Redesigning a minibinder against a PadR family regulator

The target is a PadR family transcriptional regulator from Bacillota.

Target sequence: MDSQLKRGILNICILQLLKQEDRYGYDIIKILQGLFPDTDESTIYAILRRLNKGGLTEVYYSEKSLGPQRKYYKIVEKGELYLKENIASWNEIVRIFHELEIM

Starting minibinder sequence: NKLIKKLTEMIKIIEKVEDKLESRIDRLIDRINNTDDKKEKIKLKTKIMIIEAIDDKLDKIAMKLFIRREKLIDAQ

The predicted pose of the binder on its target:
């Protein structure tokens, strides 16, 4: 299982979840561990931090969740463009795999 | 909860230090882009590598504290 390929897929999944609604980090981690059971919490956390440092998301603290404030992630325009471009790229890969009869 | 507050404080301190290190990296990259001297570029790149290694270690510590904080909140 190639870690760079998996990381690229996780980037897309995280940004898609954030396009649907702002989410706190551990909510994202729990959702993605359900989809990718072999993925460490630490891997998902590192991606969240990298997306924010790359300017694809913003963070803020909110009481939207019950209890103490949590760090929420919000996709921004740069992140939405990245998501759109990468979904298009993955759709092209799927089309090629069908032509070559890999799928 | 006192433990949740302590973890929050520790995470914020680490993130502040990381922000300073990353700003320093940005300035070193600017210097690399504005110099023609190959020896100077190598020295600046070496400094960046050392700072990146420290930043990576701090990121791992902050990550462990963050996950522990979130699990404590969920358990309440």
């Amino acid at each position: 299982m190639d870690s760079q390929l998996k990381r690229g897929i996780l980037n897309i999944c995280i940004l898609q979840l954030l396009k649907q609604e702002d989410r706190y980090g551990y909510d994202i981690i729990k959702i993605l561990q359900g989809l990718f059971p072999d993925t460490d919490e630490s891997t998902i956390y590192a991606i969240l931090r990298r997306l924010n440092k790359g300017g694809l998301t913003e963070v803020y603290y909110s009481e939207k969740s019950l209890g103490p404030q949590r760090k929420y992630y919000k996709i921004v325009e740069k992140g939405e463009l990245y998501l759109k471009e990468n979904i298009a790229s993955w759709n092209e890969i799927v089309r090629i795999f069908h032509e070559l009869e890999i799928m | 909860n006192k433990l949740i507050k302590k973890l929050t404080e520790m995470i914020k301190i680490i993130e502040k230090v990381e922000d300073k290190l990353e700003s320093r990296i940005d300035r070193l990259i600017d210097r690399i882009n504005n110099t023609d001297d190959k020896k100077e570029k190598i020295k600046l790149k070496t400094k960046i590598m050392i700072i990146e290694a420290i930043d990576d270690k701090l990121d791992k510590i902050a990550m462990k504290l963050f996950i522990r904080r979130e699990k404590l909140i969920d358990a309440q």

All structures and binding outcomes here are computed predictions, not measurements.

The first trial makes the swap M63Y in the binder's second helix, where the methionine rests against the target's S42 and Y45. The swap is predicted to favor binding, and this design becomes the running best. The tyrosine keeps those neighbors, reaches the target's I29 and E41, and hydrogen bonds to E41. Although some nearby packing is lost, a broad ring with a polar tip probably suits this partly greasy, partly polar patch.

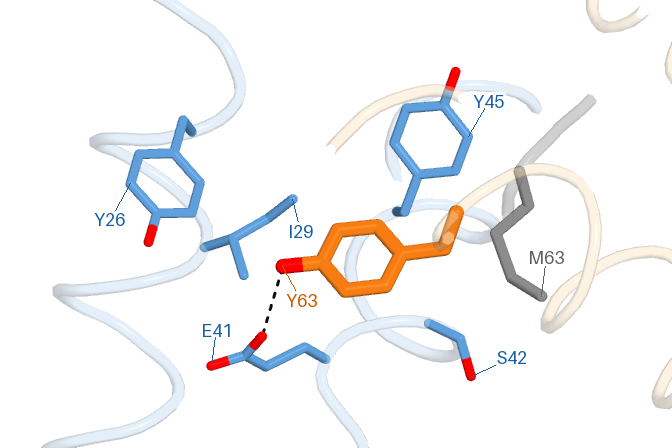
M63Y beside the target's Y26, I29, E41, S42 and Y45, with the old side chain gray, the new one orange and target residues blue. Each close-up shows one of several predicted models, with close polar atoms joined by dashes; the text goes by what most predictions agree on, which may be fewer bonds.

The next trial pairs F66L with E70F in the second helix. The binder's F66 lies against the target's Y26 and Y45, while E70 touches and hydrogen bonds to the target's Y24. Following these swaps, the binder is predicted to bind more weakly, and both are dropped. The model cannot place this binder reliably, so there are no new contacts to read, and this trial alone cannot assign the loss to either swap.

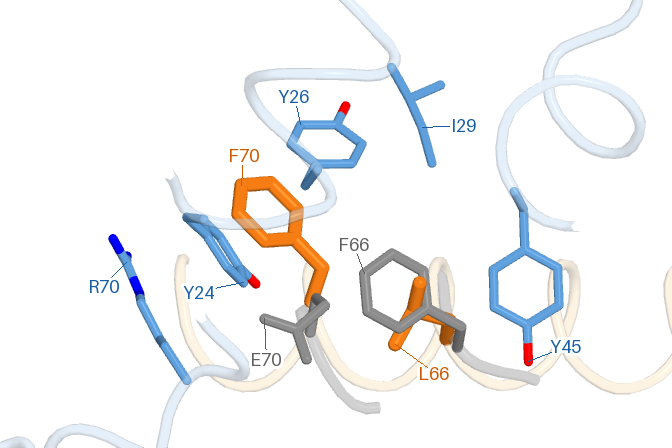
F66L and E70F with the target's Y24, Y26, I29, Y45 and R70.

D59E lengthens a second-helix aspartate that touches the target's A46 and forms salt bridges with R49 and R50. With this swap, the modelled complex seems about as tightly bound, so D59 stays. The glutamate keeps A46 and R50 but lets go of R49, and the binder's E22 loses its bridge to the target's K53. Preserving the negative charge may be enough here.

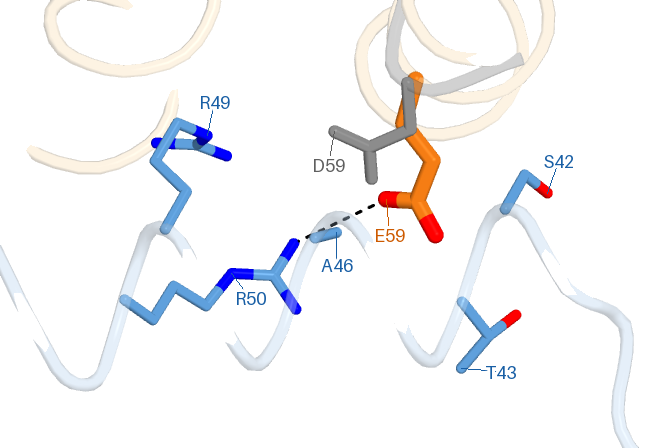
D59E with the target's S42, T43, A46, R49 and R50.

I4V trims an isoleucine near the start of the first helix, where it leans on P68 in a target loop. The binder with I4V is expected to bind about as avidly as the running best, which keeps I4. The valine has no lasting contact with the target, suggesting that this peripheral touch contributes little.

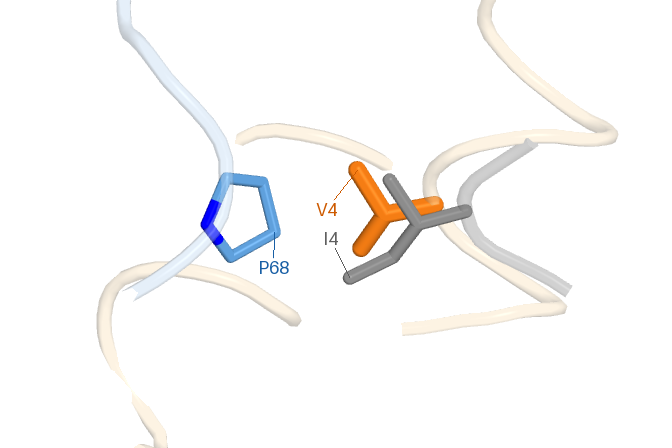
I4V with the target's P68.

R69Q replaces a second-helix arginine that hydrogen bonds to the backbone of the target's Q69. In the prediction, this swap seems inconsequential for binding, and it is not kept. The binder's new glutamine finds no regular partner. A hydrogen bond to an exposed loop competes with water, which may be why it is so easily spared.

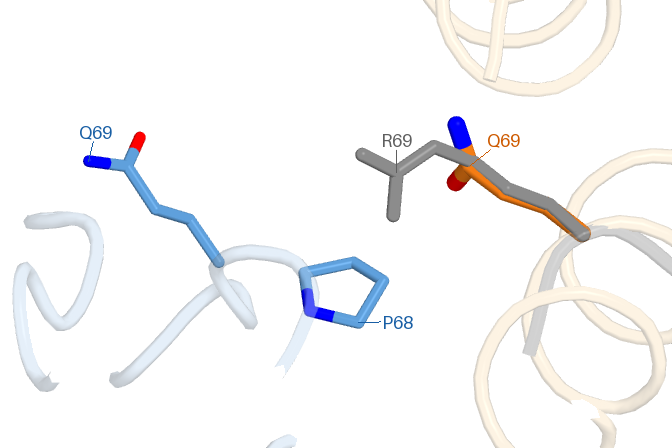
R69Q with the target's P68 and Q69.

D55E extends a second-helix aspartate paired with the target's R50. Following D55E, the binder is predicted to bind about as strongly as before, and the running best is unchanged. The glutamate makes the same salt bridge, and the binder's F66 picks up the target's G25. The flexible arginine can presumably meet an acid of either length.

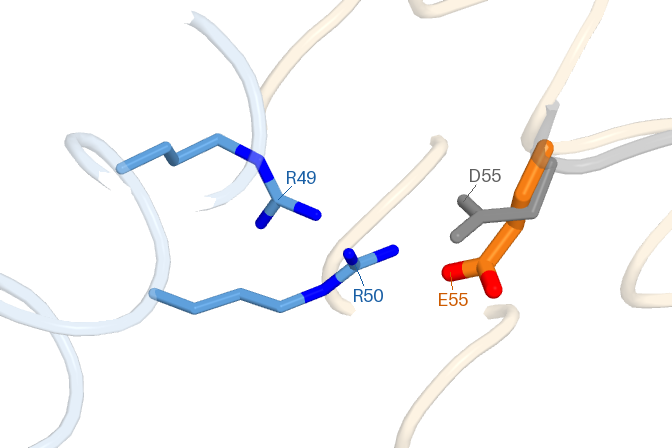
D55E with the target's R49 and R50.

Y63L and I73R are tried together. The binder's Y63 contacts the target's I29, E41, S42 and Y45, with its hydrogen bond to E41, and I73 sits against the target's P68 and R70. With these swaps, the modelled complex seems far more loosely bound, and both are discarded. No dependable binding arrangement emerges. Leucine lacks the tyrosine's ring and hydroxyl, and the new arginine could repel the target's R70, but either or both may be responsible.

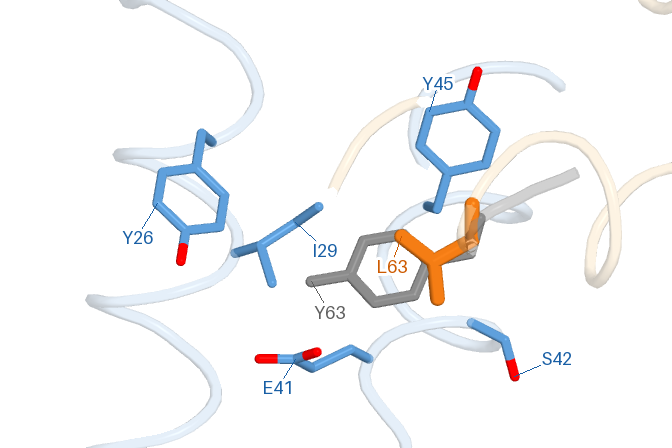
Y63L with the target's Y26, I29, E41, S42 and Y45.

E70V changes the binder glutamate that touches and hydrogen bonds to the target's Y24. The binder with E70V is expected to bind more avidly than the running best, and takes its place. The valine gives up Y24 and settles against the target's Y26. A compact nonpolar group plausibly suits that ring. Greasiness may not be the whole story, since the bulkier phenylalanine was part of an unfavorable pair.

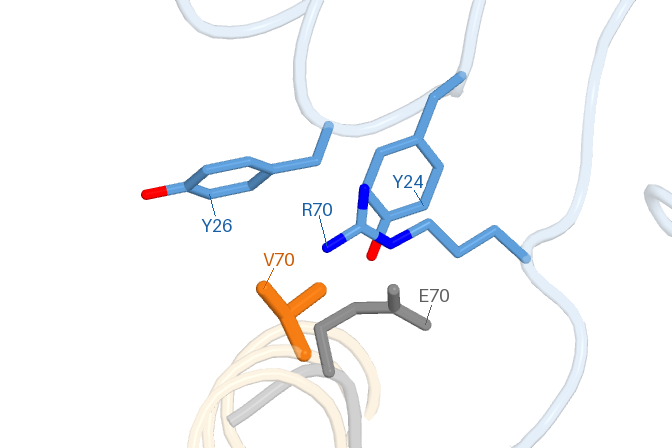
E70V with the target's Y24, Y26 and R70.

The next trial combines S23D in the first helix with D55I in the second. The serine only grazes the target's K53, and the aspartate bridges to the target's R50. Together the swaps are predicted to favor binding, and both enter the running best. The binder's D23 now pairs with K53, while its D19 and E22 lose their bridges to that lysine, and I55 merely brushes R49 and R50. A better placed partner for K53 could help, as could one less acid in a crowded cluster, but the swaps are not tested separately.

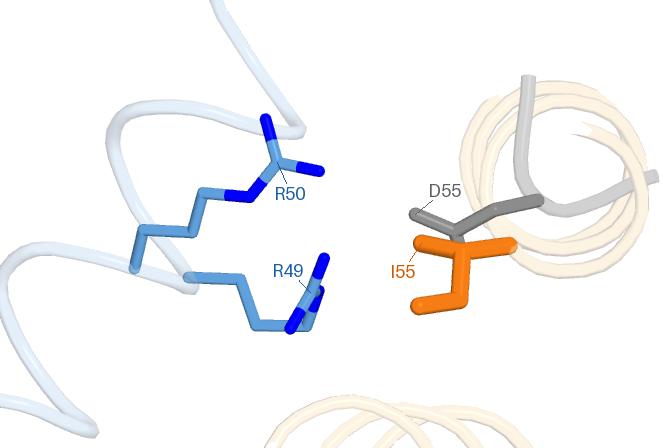
D55I with the target's R49 and R50.

I42A shrinks a second-helix isoleucine that has no sustained contact with the target. Following I42A, predicted binding is about as strong as before, and I42 is retained. The alanine makes no lasting contact either, so the position probably lies outside the binding surface.

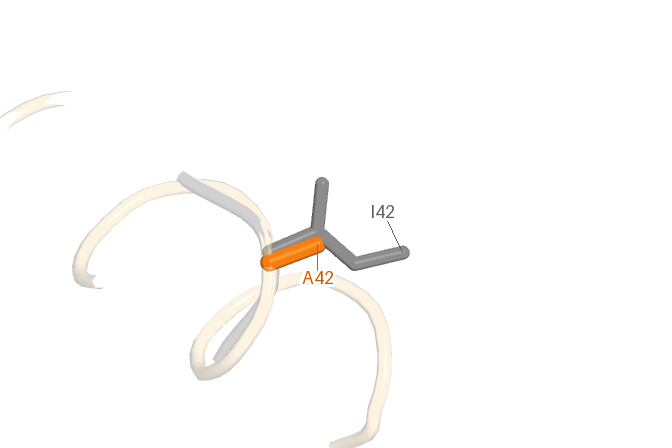
I42A, with no target residue near enough to be drawn.

E22D shortens a first-helix glutamate that bridges to the target's R49 and R50 and lies against K53. With E22D, the modelled complex seems more tightly bound, and the swap is carried forward. The aspartate has exactly the same partners, so the contacts do not explain the gain. One possibility is that a shorter side chain gives up less freedom when it binds.

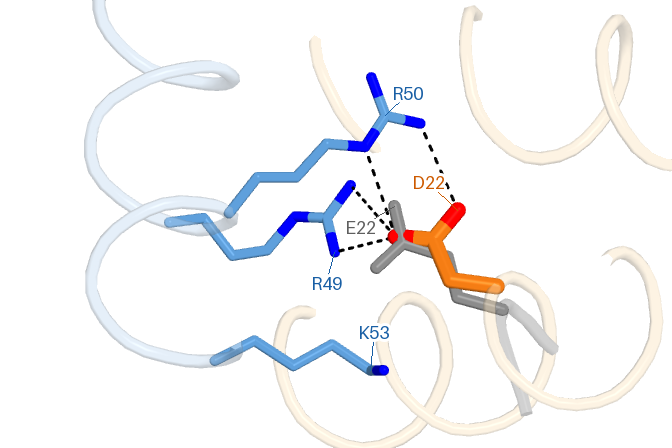
E22D with the target's R49, R50 and K53.

E18A removes a first-helix glutamate that both lies along the target's R49 and forms a salt bridge with it. The binder with E18A should, by prediction, bind more avidly, and it becomes the running best. The alanine still touches R49 without the bridge, and the binder's F66 gains contact with the target's I29. With other binder acids already serving R49, this one may have been surplus. Alanine also favors helix formation, which could help.

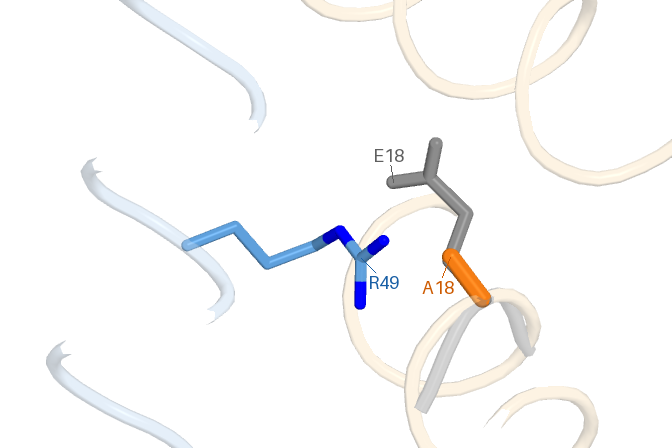
E18A with the target's R49.

D19E lengthens a first-helix aspartate that bridges to the target's R49 and touches K53. This swap is predicted to be unfavorable to binding, so D19 stays. The glutamate still touches K53 but loses the bridge. Its extra methylene group probably carries the charge out of position, a reminder that two acids are not always interchangeable.

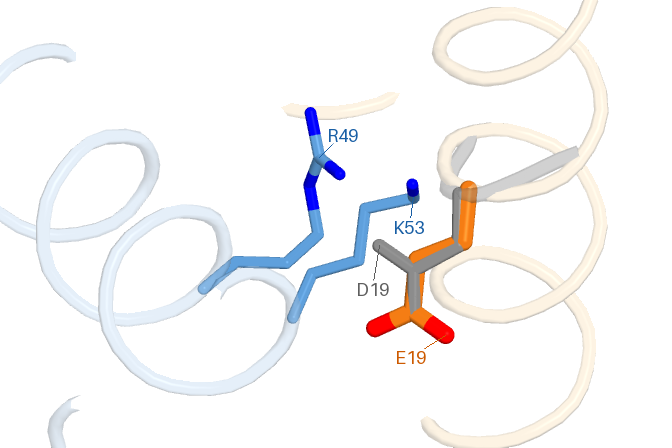
D19E with the target's R49 and K53.

T8Y puts a large ring in place of a first-helix threonine that touches Y61 on a target strand. Following T8Y, the binder is predicted to bind about as strongly as before, and the swap is set aside. The tyrosine also meets Y61, but the binder's K12 and R69 lose touch with that residue, and F66 loses the target's I29. The ring appears to trade existing contacts for its own.

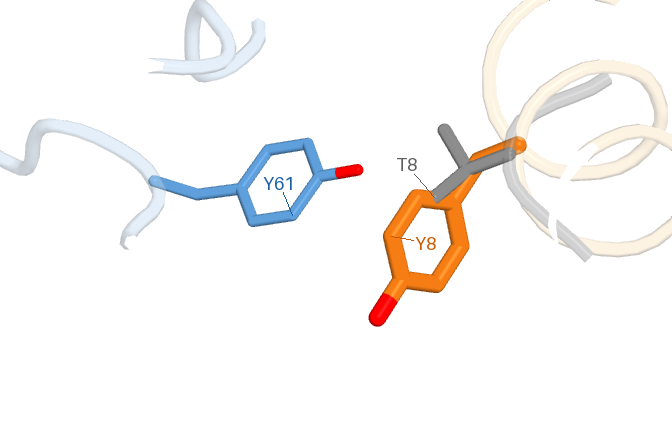
T8Y with the target's Y61.

I14T makes a first-helix position more polar, replacing an isoleucine that has no regular target partner. With I14T, the modelled complex seems about as tightly bound, and I14 remains. The threonine finds no partner either, although the binder's A62 now touches the target's Y45. This side chain likely has little direct role in binding.

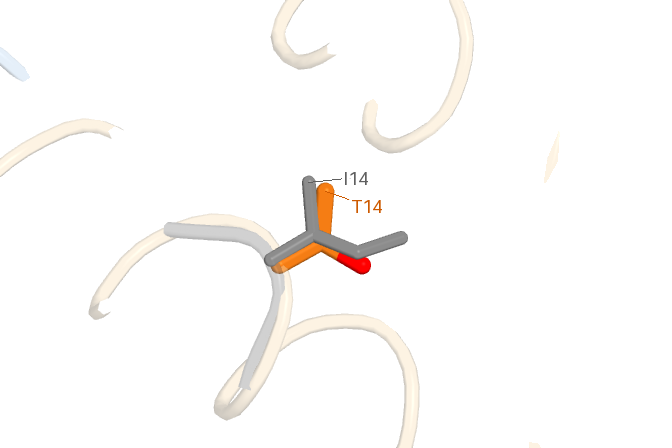
I14T, with no target residue close enough to appear.

E15D and R27G are both made in the first helix. The binder's E15 hydrogen bonds to the target's Y45, touches R49 and bridges to K71, whereas R27 makes no persistent target contact. The binder with both swaps is expected to bind about as avidly as the running best, and neither is adopted. The aspartate keeps all of those interactions and also rests on Y45, while the glycine stays clear of the target. The binder's A62 gains the target's Y45 as F66 loses the target's I29 and K71. These shifts may cancel, as may the effects of the two swaps.

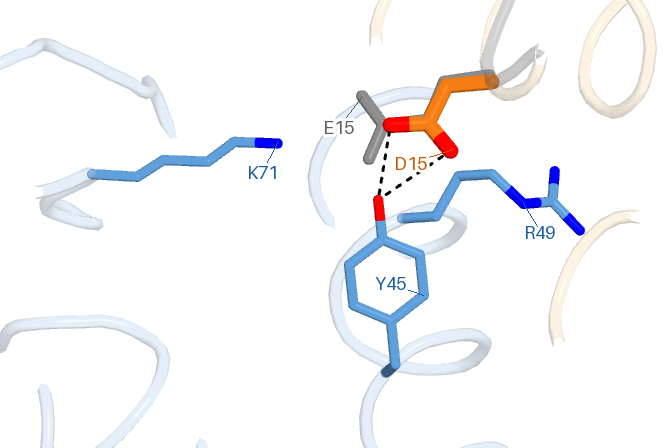
E15D with the target's Y45, R49 and K71.

F66L is now tried alone. In the running best, this binder phenylalanine touches the target's G25, Y26, I29, Y45 and K71. The swap seems inconsequential for predicted binding, and F66 is kept. The leucine holds only Y45, but the binder's E15, D59 and A62 also close in on that tyrosine, perhaps compensating, while R69 loses the target's Y61. This casts suspicion on E70F in the earlier pair, though the binder has changed since then.

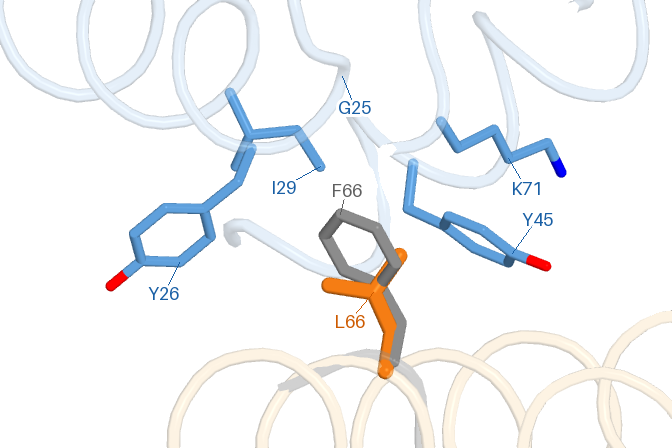
F66L with the target's G25, Y26, I29, Y45 and K71.

I67K puts a positive charge in place of a second-helix isoleucine that rests on the target's Y26. Following I67K, the binder is predicted to bind about as strongly as before, so I67 stays. The lysine only skims the target's E41, with no salt bridge, and the binder's F66 loses the target's I29. The position is probably exposed enough to tolerate either side chain.

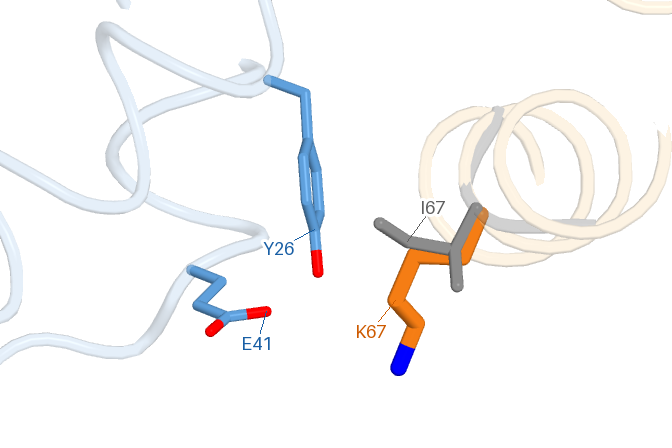
I67K with the target's Y26 and E41.

D26E extends a first-helix aspartate that is only just within reach of the target's K53. With D26E, the modelled complex seems about as tightly bound, and the swap is not taken up. The glutamate does form a salt bridge with K53, but the binder's D23 already pairs with that lysine, so another partner may add little.

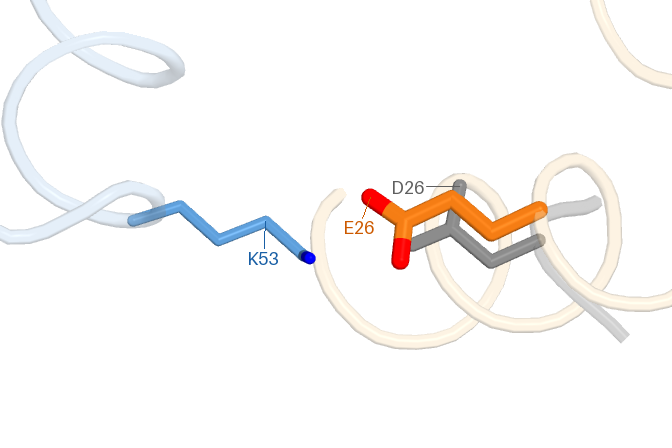
D26E with the target's K53.

The overall best design carries E18A, E22D, S23D, D55I, M63Y and E70V. It is predicted to bind far better than the starting design, with a confidently modelled interface.

Final minibinder sequence: NKLIKKLTEMIKIIEKVADKLDDRIDRLIDRINNTDDKKEKIKLKTKIMIIEAIIDKLDKIAYKLFIRRVKLIDAQ

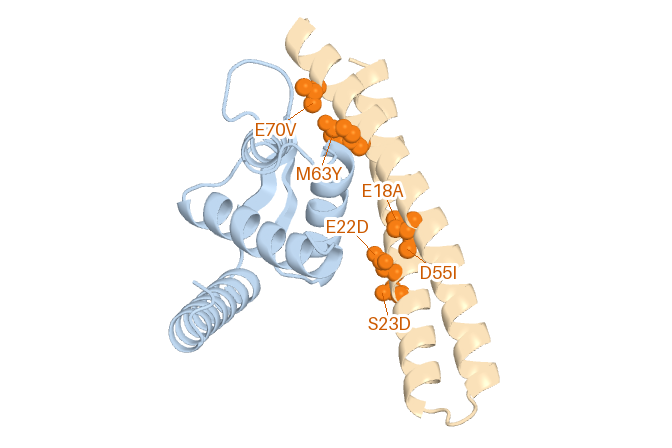
The whole final complex, with the target pale blue, the binder pale orange and side chains that differ from the start as orange spheres.

The predictions favor a binder that serves two surfaces of this target. On the patch around the target's Y26, I29, E41 and Y45, they favor tyrosine at binder position 63, offering both a ring and a hydrogen bond, and a compact nonpolar residue such as valine at 70. Phenylalanine at binder position 66 covers much of this patch, though leucine is tolerated. The combinations to avoid are Y63L with I73R and, less severely, F66L with E70F.

Against the target's positively charged R49, R50 and K53, the predictions favor well-placed acids over sheer number. Aspartate does better than glutamate at binder positions 19 and 22, and alanine does better than glutamate at 18. Aspartate at 23 is favored together with isoleucine at 55. Either acid appears to serve at binder position 59, and probably at 15, which reaches the target's Y45 and K71. The swaps tried at binder positions 4, 8, 26, 67 and 69, and away from the interface, offer little predicted gain, even when they add a ring or a salt bridge.